# An antibody Fv against phosphoribosyl-ATP pyrophosphatase

An arginine stands out in this site on phosphoribosyl-ATP pyrophosphatase from Variovorax paradoxus: the backbones of both chains of the starting antibody hydrogen-bond to it. Nearby lie a hydrophobic helical surface and a loop rich in charges and glycines. All structures and binding outcomes described here come from computation, and none has been measured.

Target sequence: MTATVNTSDALARLAAVIESRLPARGGDPDKSYVARLLHKGPDAFLKKIGEEATEVVMAAKDADHGGDRTKIVNEVADLWFHTMVALAHYGFSPGEVIAELERREGTSGIEEKALRKAQAREASND

Starting Fv: VH: QVQLVQSGAEVKKPGASVKVSCKASGYNFTYYDIHWVRQAPGQGLEWMGYISDFFGELKYNEKFKGKATMTSDTSASTAYMELSSLRSDDTAVYYCARSFFILFTLDYWGQGTTVTVSS VL: DIVMTQSPSTLSASVGDRVTITCKASQSIDFLLAWYQQKPGKAPKLLISDASTLESGVPSRFSGSGSGTEFTLTISSLQPDDFATYFCQQSLEIPLTFGQGTKLEIK

Computed backbone of the complex, before any changes:
Amino acid sequence: MTATVNTSDALARLAAVIESRLPARGGDPDKSYVARLLHKGPDAFLKKIGEEATEVVMAAKDADHGGDRTKIVNEVADLWFHTMVALAHYGFSPGEVIAELERREGTSGIEEKALRKAQAREASND
Amino acid sequence: QVQLVQSGAEVKKPGASVKVSCKASGYNFTYYDIHWVRQAPGQGLEWMGYISDFFGELKYNEKFKGKATMTSDTSASTAYMELSSLRSDDTAVYYCARSFFILFTLDYWGQGTTVTVSS
Amino acid sequence: DIVMTQSPSTLSASVGDRVTITCKASQSIDFLLAWYQQKPGKAPKLLISDASTLESGVPSRFSGSGSGTEFTLTISSLQPDDFATYFCQQSLEIPLTFGQGTKLEIK
Repeated sequence: MTATVNTSDALARLAAVIESRLPARGGDPDKSYVARLLHKGPDAFLKKIGEEATEVVMAAKDADHGGDRTKIVNEVADLWFHTMVALAHYGFSPGEVIAELERREGTSGIEEKALRKAQAREASND
Repeated sequence: QVQLVQSGAEVKKPGASVKVSCKASGYNFTYYDIHWVRQAPGQGLEWMGYISDFFGELKYNEKFKGKATMTSDTSASTAYMELSSLRSDDTAVYYCARSFFILFTLDYWGQGTTVTVSS
Repeated sequence: DIVMTQSPSTLSASVGDRVTITCKASQSIDFLLAWYQQKPGKAPKLLISDASTLESGVPSRFSGSGSGTEFTLTISSLQPDDFATYFCQQSLEIPLTFGQGTKLEIK
């Protein structure tokens, strides 16, 4: 087995395909299910996010009691898909989510504490 | 190993029907749409339609509505296409192929099923 | 429906040649173009997705480029195994549509 393309590249590819089907890009709801989901608007795919998060929990509980462990990956994939649809609708990409996680990894408690202290000083001088 | 294995060649008379099967293995069947593509002798490729278990969606190329009927059996990881009222110009190789549910790129193809319609 | 037009219809070339096949879409399809190789009696094989992404196991002498309405498939140094028919396909929307094919023949 060889190493695959990193996860960021794969998510960026799938996100770009979803973006190509946005209503603002001329996506046709009659010619692509992804375009139809984006056209329906946020209540449809936002509701799915809540549902899929619950299904992840249920799949994990089932796996703990002898159920099919591969259901966990299936439900997380469904969740990720609907979150990518939501990101595209609101003008964001999975790369921005990864960048935010990388920012948090680089931010220390000391730096965060220093930032809060600087912000408090600025507020008191006003 | 991803495989799509189709049923064997068929010789039919005009007016008959044929049902072609496409058995999938080596991947999660529900994440991929199954498309049907035909190739008449010496001709190019023509998309006939697809069935998506992930979205619960079935779409036909308008040209083949009423001619082709596509179904799937998720528990058997098998897709089917039935052609009705066969005519001699239905003679072709019929392929099944898969695409990931977000995509329309056909990354794996069955070996093809030759359907010959002659009197 | 989006019409895909390939050129040339037939291309004669020798081993070692650099060859280019073009594909034109009747409207913008962004980067959503795939290239397939088909040998006689065999199913098509996906070579390139999303205009330029090389599929696993495809030799690096194959490359794709383009966006919008014009796309190219390039083979940098033709090998005996590369003599086949090549199809482009738009992957934006249904009905999925293919170019008419380019037959690459040995000179």

Numbering runs sequentially along each chain and follows no antibody scheme. Binder residues carry the prefix VH or VL, and unprefixed residues, such as that arginine, R21, belong to the target. Each candidate is made from the running best and compared with it.

## CDR-H1, CDR-L1 and CDR-H3 along the helices

VH N28S + VL L32I is predicted to bind far worse than the starting design. The shorter VH S28 loses the asparagine's hydrogen bond to N74. VL I32 sits more closely against V17 and S20 than the leucine does, but the nearby salt bridge from VL D30 to R25 disappears. The polar losses may outweigh the added packing, though neither mutation is isolated. The starting design remains the running best.

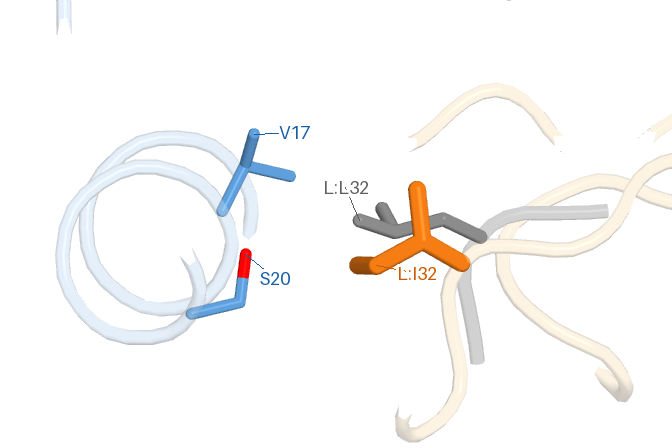
VL L32I beside V17 and S20, with the old side chain in gray, the new one in orange and target residues in blue. These views use one predicted model apiece and draw its polar contacts as dashes; the text goes by what most predictions agree on, which may be fewer bonds.

With VH F101L, predicted binding is slightly stronger. The phenylalanine rests on F81, whereas the leucine has no lasting target contact in this model. Its neighbours gain instead: VH L103 packs against R13, and VH T105 hydrogen-bonds to it. A smaller side chain perhaps lets CDR-H3 settle against the helix. This becomes the running best.

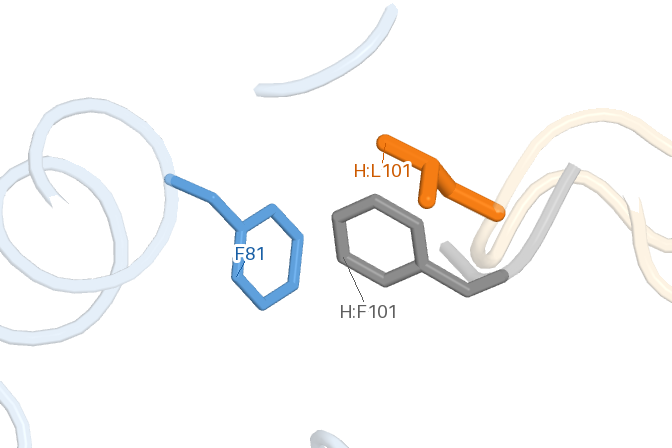
VH F101L with target residue F81.

## CDR-H2 and the charged rim

VH F54K + VH F100S + VH I102V + VL L92F leaves predicted binding about the same. VH K54 replaces aromatic packing against D78 with salt bridges to E52, E75 and D78. VH S100 lets go of L14, VH V102 loses V17, I18 and R21, and VL F92 keeps the backbone bond to R21. The binder also shifts, moving VH Y31 from N74 to E75 and taking VH F55 off F81. Better charge pairing may offset the lost hydrophobic contact. The running best is unchanged.

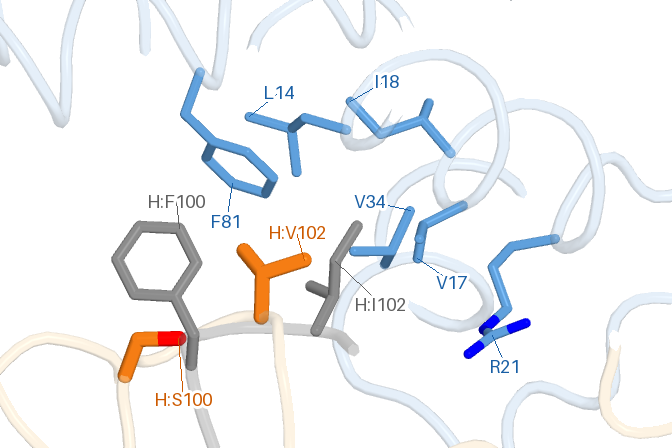
VH I102V and VH F100S among L14, V17, I18, R21, V34 and F81.

VH F54K + VL I94T is predicted to be tolerated, with no clear change in binding. The lysine again pairs with acidic D78, while VL T94 keeps the contacts with K31 and adds a hydrogen bond to its backbone. Elsewhere, VH Y31 trades a bond to N74 for one to D78, VH K59 leaves R36 for the backbone of target D30, and VL S49 bonds to R13. These contacts look favorable and do not explain the lack of gain. Neither mutation is carried forward.

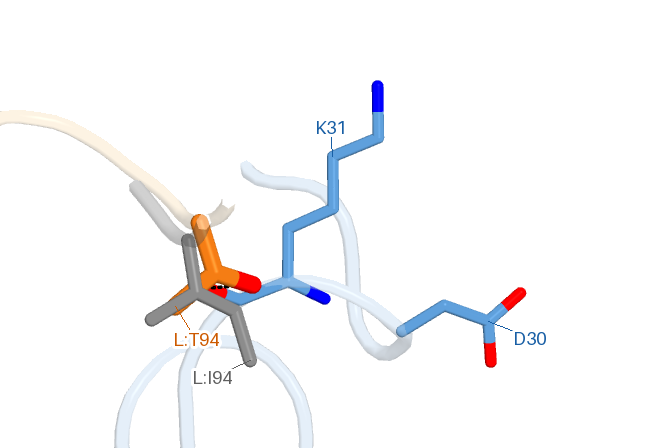
VL I94T beside target residues D30 and K31.

VH K59Q + VL D30H is predicted to bind better. VH Q59 removes a positive charge from beside R36. Where the aspartate only grazes S20 and R25, VL H30 packs against both, hydrogen-bonds to their backbones and also bonds to the R25 side chain. A ring that can both pack and hydrogen-bond plausibly suits this junction of helix and loop, although either mutation could supply the gain. Both enter the running best, even though VL E93 now lies near the like charge of D28.

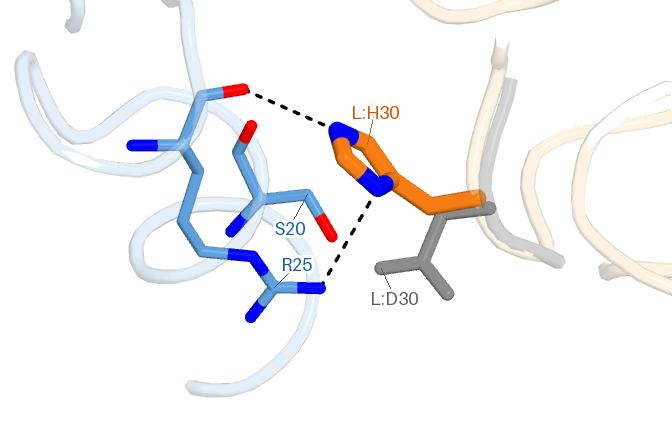
VL D30H with S20 and R25.

## Around R21 and the adjoining loop

Predicted binding is essentially unchanged by VL S91A. This CDR-L3 position bonds to R21 through its backbone, which alanine does equally well, so the serine hydroxyl appears dispensable. VH F104 picks up contact with S32, but the running best keeps its serine.

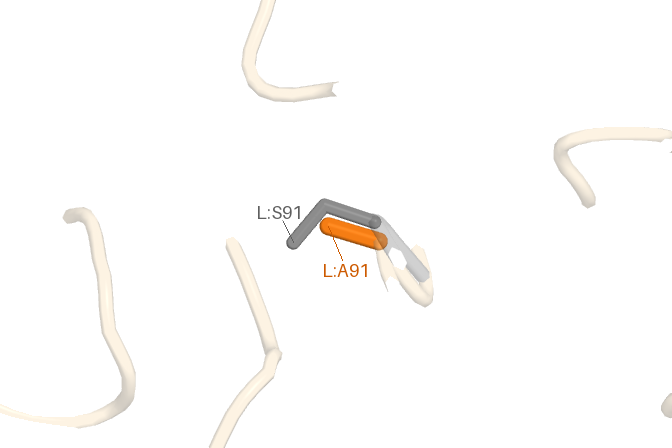
VL S91A, with no target residue near enough to be drawn.

VH F104Y + VL I94T gives weaker predicted binding. VH Y104 stays against R21 and also reaches S32, while VL T94 exchanges packing on K31 for another hydrogen bond to its backbone. The contacts offer no clear cause. Since the threonine is tolerated in an earlier pairing, one possibility is that burying the tyrosine hydroxyl carries a cost. The candidate is set aside.

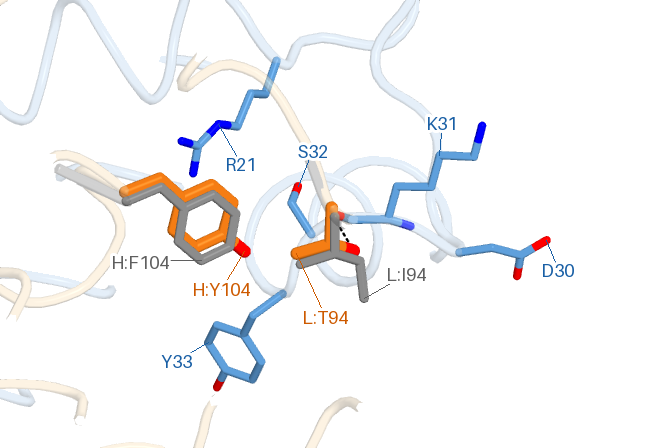
VH F104Y and VL I94T with R21 and the target stretch from D30 to Y33.

VL H30I + VL I94T is predicted to be severely damaging and is dropped. The binder cannot be placed reliably, so its new contacts are unknown. An isoleucine side chain cannot supply the histidine's hydrogen bonds to S20 and R25, which makes VL position 30 the likelier cause.

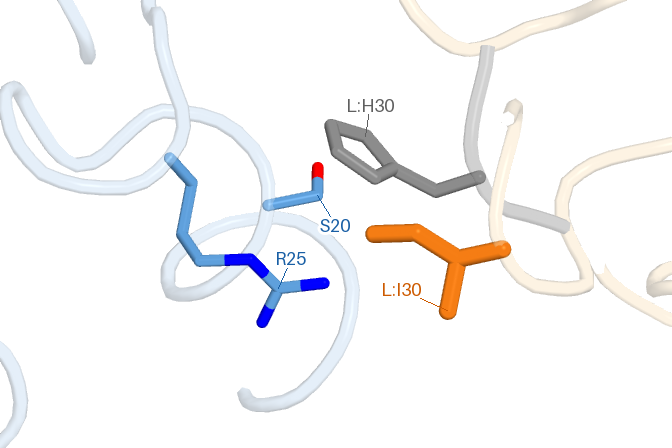
VL H30I beside S20 and R25.

## The hydrophobic patch from L14 to F81

VH I102V alone is predicted to bind about as well as the running best. The isoleucine spans L14, V17, I18, V34 and F81. Valine, one carbon smaller, retains only F81 and the backbone bond to R21, while VL L32 gains contact with S20. A compact, branched side chain with that bond intact seems to be enough. With no gain, the isoleucine stays.

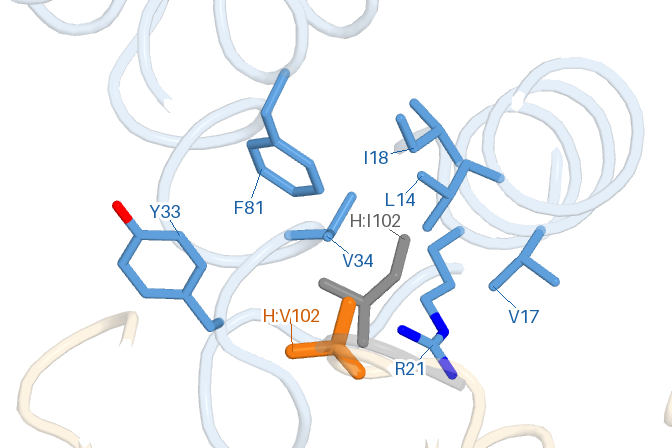
VH I102V surrounded by L14, V17, I18, R21, V34 and F81.

For VH F55V + VH E57I, predicted binding is weaker. Both new side chains still touch Y33, but VH V55 no longer reaches F81, and VH I57 cannot form the glutamate's salt bridge with R36. VH F54 moves onto F81, while VH I102 loses L14 and V17 and VH Y31 loses a bond to N74. Lost aromatic reach, lost charge pairing or both may be responsible. Neither mutation is kept.

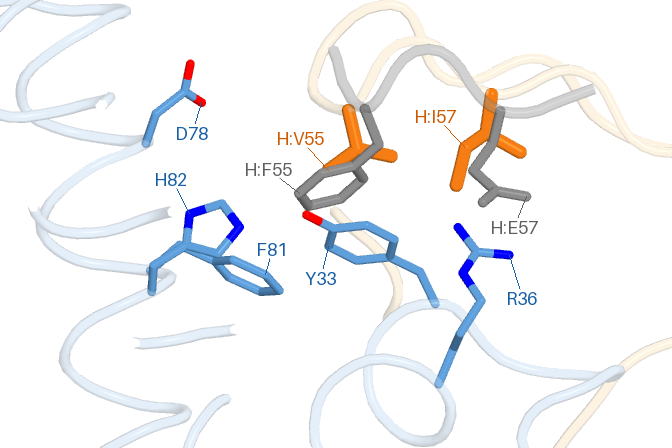
VH F55V and VH E57I with Y33, R36, D78, F81 and H82.

VH E57I + VH L103Q is predicted to bind far worse. No trustworthy arrangement of the complex emerges, so only the old contacts can guide us. The pair removes the charge that meets R36 and puts a polar amide where leucine lies against R13, L14 and V17. That largely nonpolar surface probably offers glutamine little in return for shedding water. The running best stands.

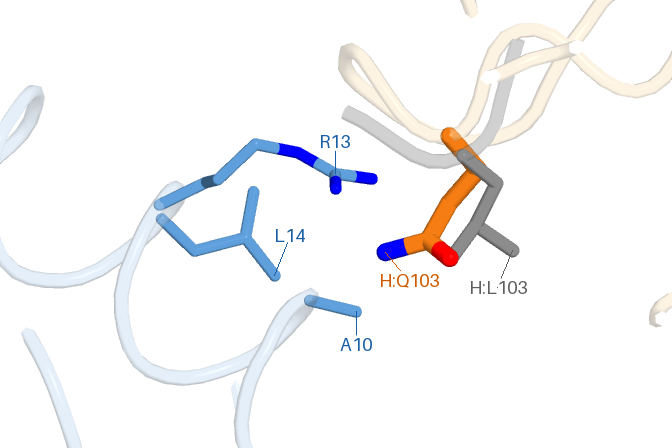
VH L103Q near A10, R13 and L14, with the old binder laid onto the new pose.

## CDR-L3 and the edges of the site

VL L92Y + VL I94T is predicted to be slightly advantageous. VL Y92 keeps the leucine's backbone bond to R21, adds packing against S20 and R21, and hydrogen-bonds to the backbones of S20, R25, G26 and G27. Glycines leave the main chain accessible, which may make room for the ring. VL T94 again swaps packing on K31 for a bond to its backbone. Their separate effects are unknown, and both join the running best.

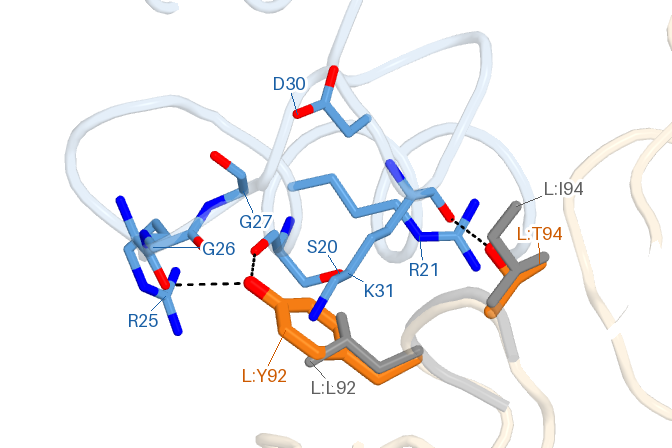
VL L92Y and VL I94T with target residues S20, R21, R25, G26, G27 and K31.

VH F54K + VH Q59K + VL T53R + VL Y92F makes predicted binding stronger. VH K54 adds a salt bridge to its contact with D78. The restored VH K59 bonds to the backbone of target D30, a residue the glutamine only brushes. Unlike the threonine, VL R53 reaches R13 and lies against it despite their like charges, and VL S49 bonds to R13 too.

VL F92 gives up the tyrosine's bonds to the target backbone but keeps its own backbone bond to R21 and rests against R21 and G26, suggesting that the hydroxyl is not essential. No single mutation can take the credit, and all four pass into the running best.

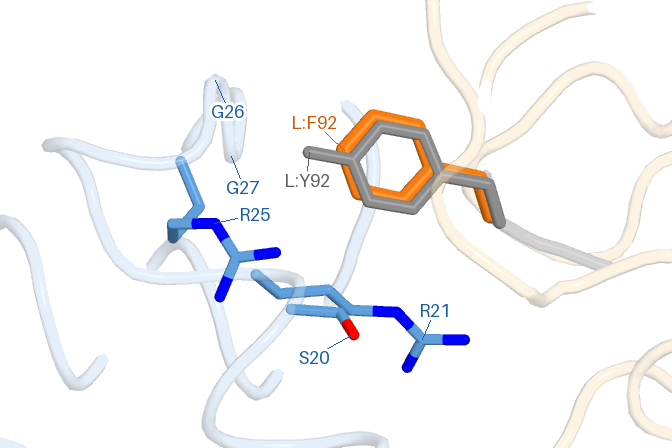
VL Y92F beside S20, R21, R25, G26 and G27.

## The tip of CDR-H3 and the flanking loops

VH F100P + VH I102V + VH L103E + VL H30I is predicted to bind far worse. The complex is too uncertain for new contacts to be read. Proline removes a ring from L14 and restricts the loop, glutamate brings charge to a position facing L14, and VL I30 lacks the histidine's hydrogen-bonding groups. Any of these could contribute, whereas the valine is tolerated alone. None is carried forward.

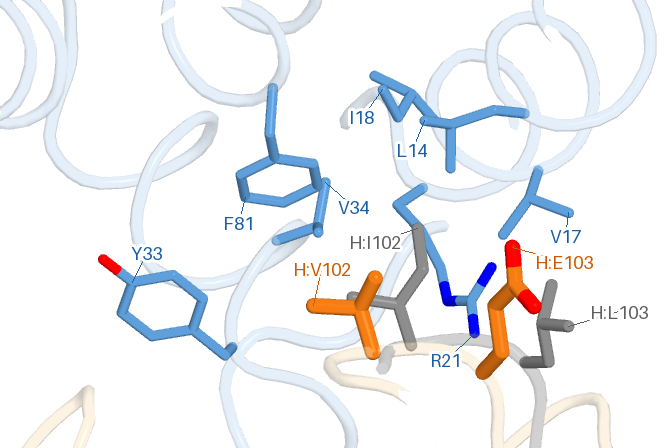
VH I102V and VH L103E with L14, V17, I18, R21, V34 and F81.

Predicted binding is weaker with VH I102V + VL H30S. Serine makes only glancing contact with S20, in place of the histidine's hold on S20 and R25. VH V102 keeps its backbone bond to R21 but none of the packing, while VH Y31 loses N74 and VH L101 loses a contact it has by now made with L14. Because valine alone is neutral in an earlier background, suspicion falls on the serine or the combination. The running best is retained.

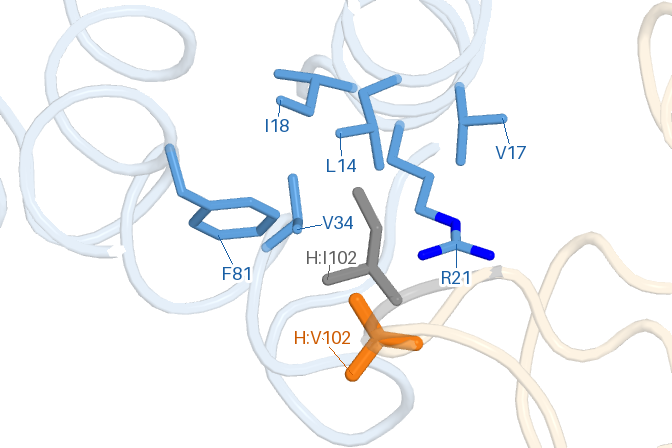
VH I102V facing L14, V17, I18, R21, V34 and F81.

VH F55W + VH E57D + VH I102W + VH L103D is predicted to be damaging. VH W55 keeps Y33 but loses F81, and VH D57 keeps the R36 salt bridge but loses Y33. VH W102 touches only L14 and F81 and forfeits the bond to R21, while VH D103 comes away from R13 and L14. Excess bulk and misplaced charge are plausible causes that cannot be separated here. The candidate is discarded.

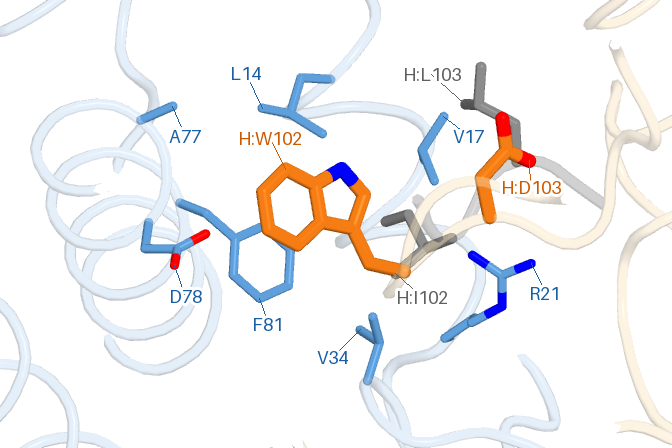
VH I102W and VH L103D with L14, V17, R21, V34, D78 and F81.

VH I102Y alone is predicted to bind worse. The backbone bond to R21 survives, but tyrosine lies against Y33 instead of L14, V17, I18, V34 and F81. VH F55 also loses F81, VH K54 its packing on D78, and VH Y31 its bond to N74. Taken with the valine and tryptophan candidates, this suggests a patch that accepts compact aliphatic side chains more readily than large rings. The isoleucine remains.

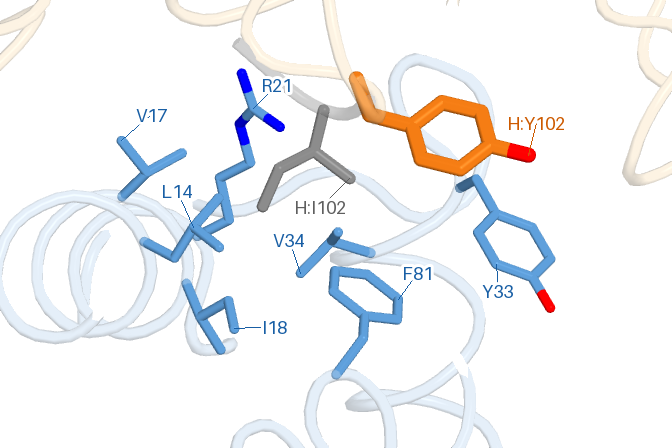
VH I102Y among L14, V17, I18, R21, Y33, V34 and F81.

## The interface as a whole

The best design overall carries VH F54K + VH F101L + VL D30H + VL T53R + VL L92F + VL I94T, with VH position 59 back at its original lysine. It is predicted to bind far better than the starting Fv, and its interface is modelled with confidence.

Final Fv: VH: QVQLVQSGAEVKKPGASVKVSCKASGYNFTYYDIHWVRQAPGQGLEWMGYISDKFGELKYNEKFKGKATMTSDTSASTAYMELSSLRSDDTAVYYCARSFLILFTLDYWGQGTTVTVSS VL: DIVMTQSPSTLSASVGDRVTITCKASQSIHFLLAWYQQKPGKAPKLLISDASRLESGVPSRFSGSGSGTEFTLTISSLQPDDFATYFCQQSFETPLTFGQGTKLEIK

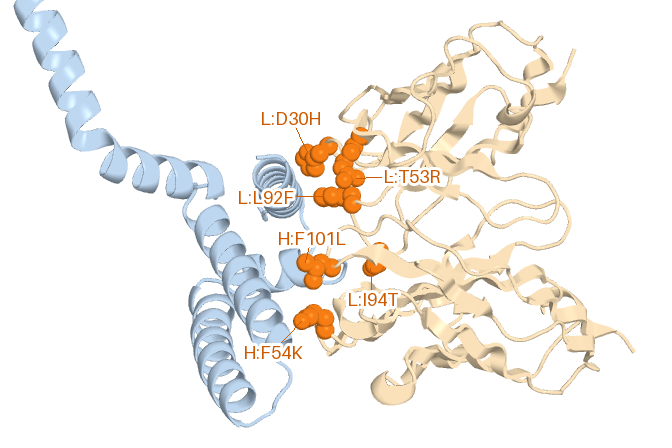
The whole final complex, with the target in pale blue, the binder in pale orange and side chains that differ from the start as orange spheres.

The predictions favor a hydrophobic CDR-H3 tip over L14 and F81, with isoleucine or valine at VH 102, leucine at VH 103 and, by a small margin, leucine over phenylalanine at VH 101. Target R21 takes backbone bonds from VH 102, VL 91 and VL 92, and the best design flanks it with phenylalanines at VH 104 and VL 92.

Around this core, the evidence comes mostly from combined mutations. The favored designs offer S20 and R25 a hydrogen-bonding ring in VL H30, span Y33 and F81 with VH F55, and pair R36 with VH E57. In the best design, VH K54 meets D78, VL D50 meets R13, VH Y31 bonds to N74, and VL E93 and VL T94 hold K31.

The predictions argue against large rings at VH 102 and, less directly, against polar or acidic residues at VH 103, isoleucine or serine at VL 30, and removing the VH 55 ring together with the VH 57 charge. They also disfavor VH N28S + VL L32I and give reason for caution with tyrosine at VH 104.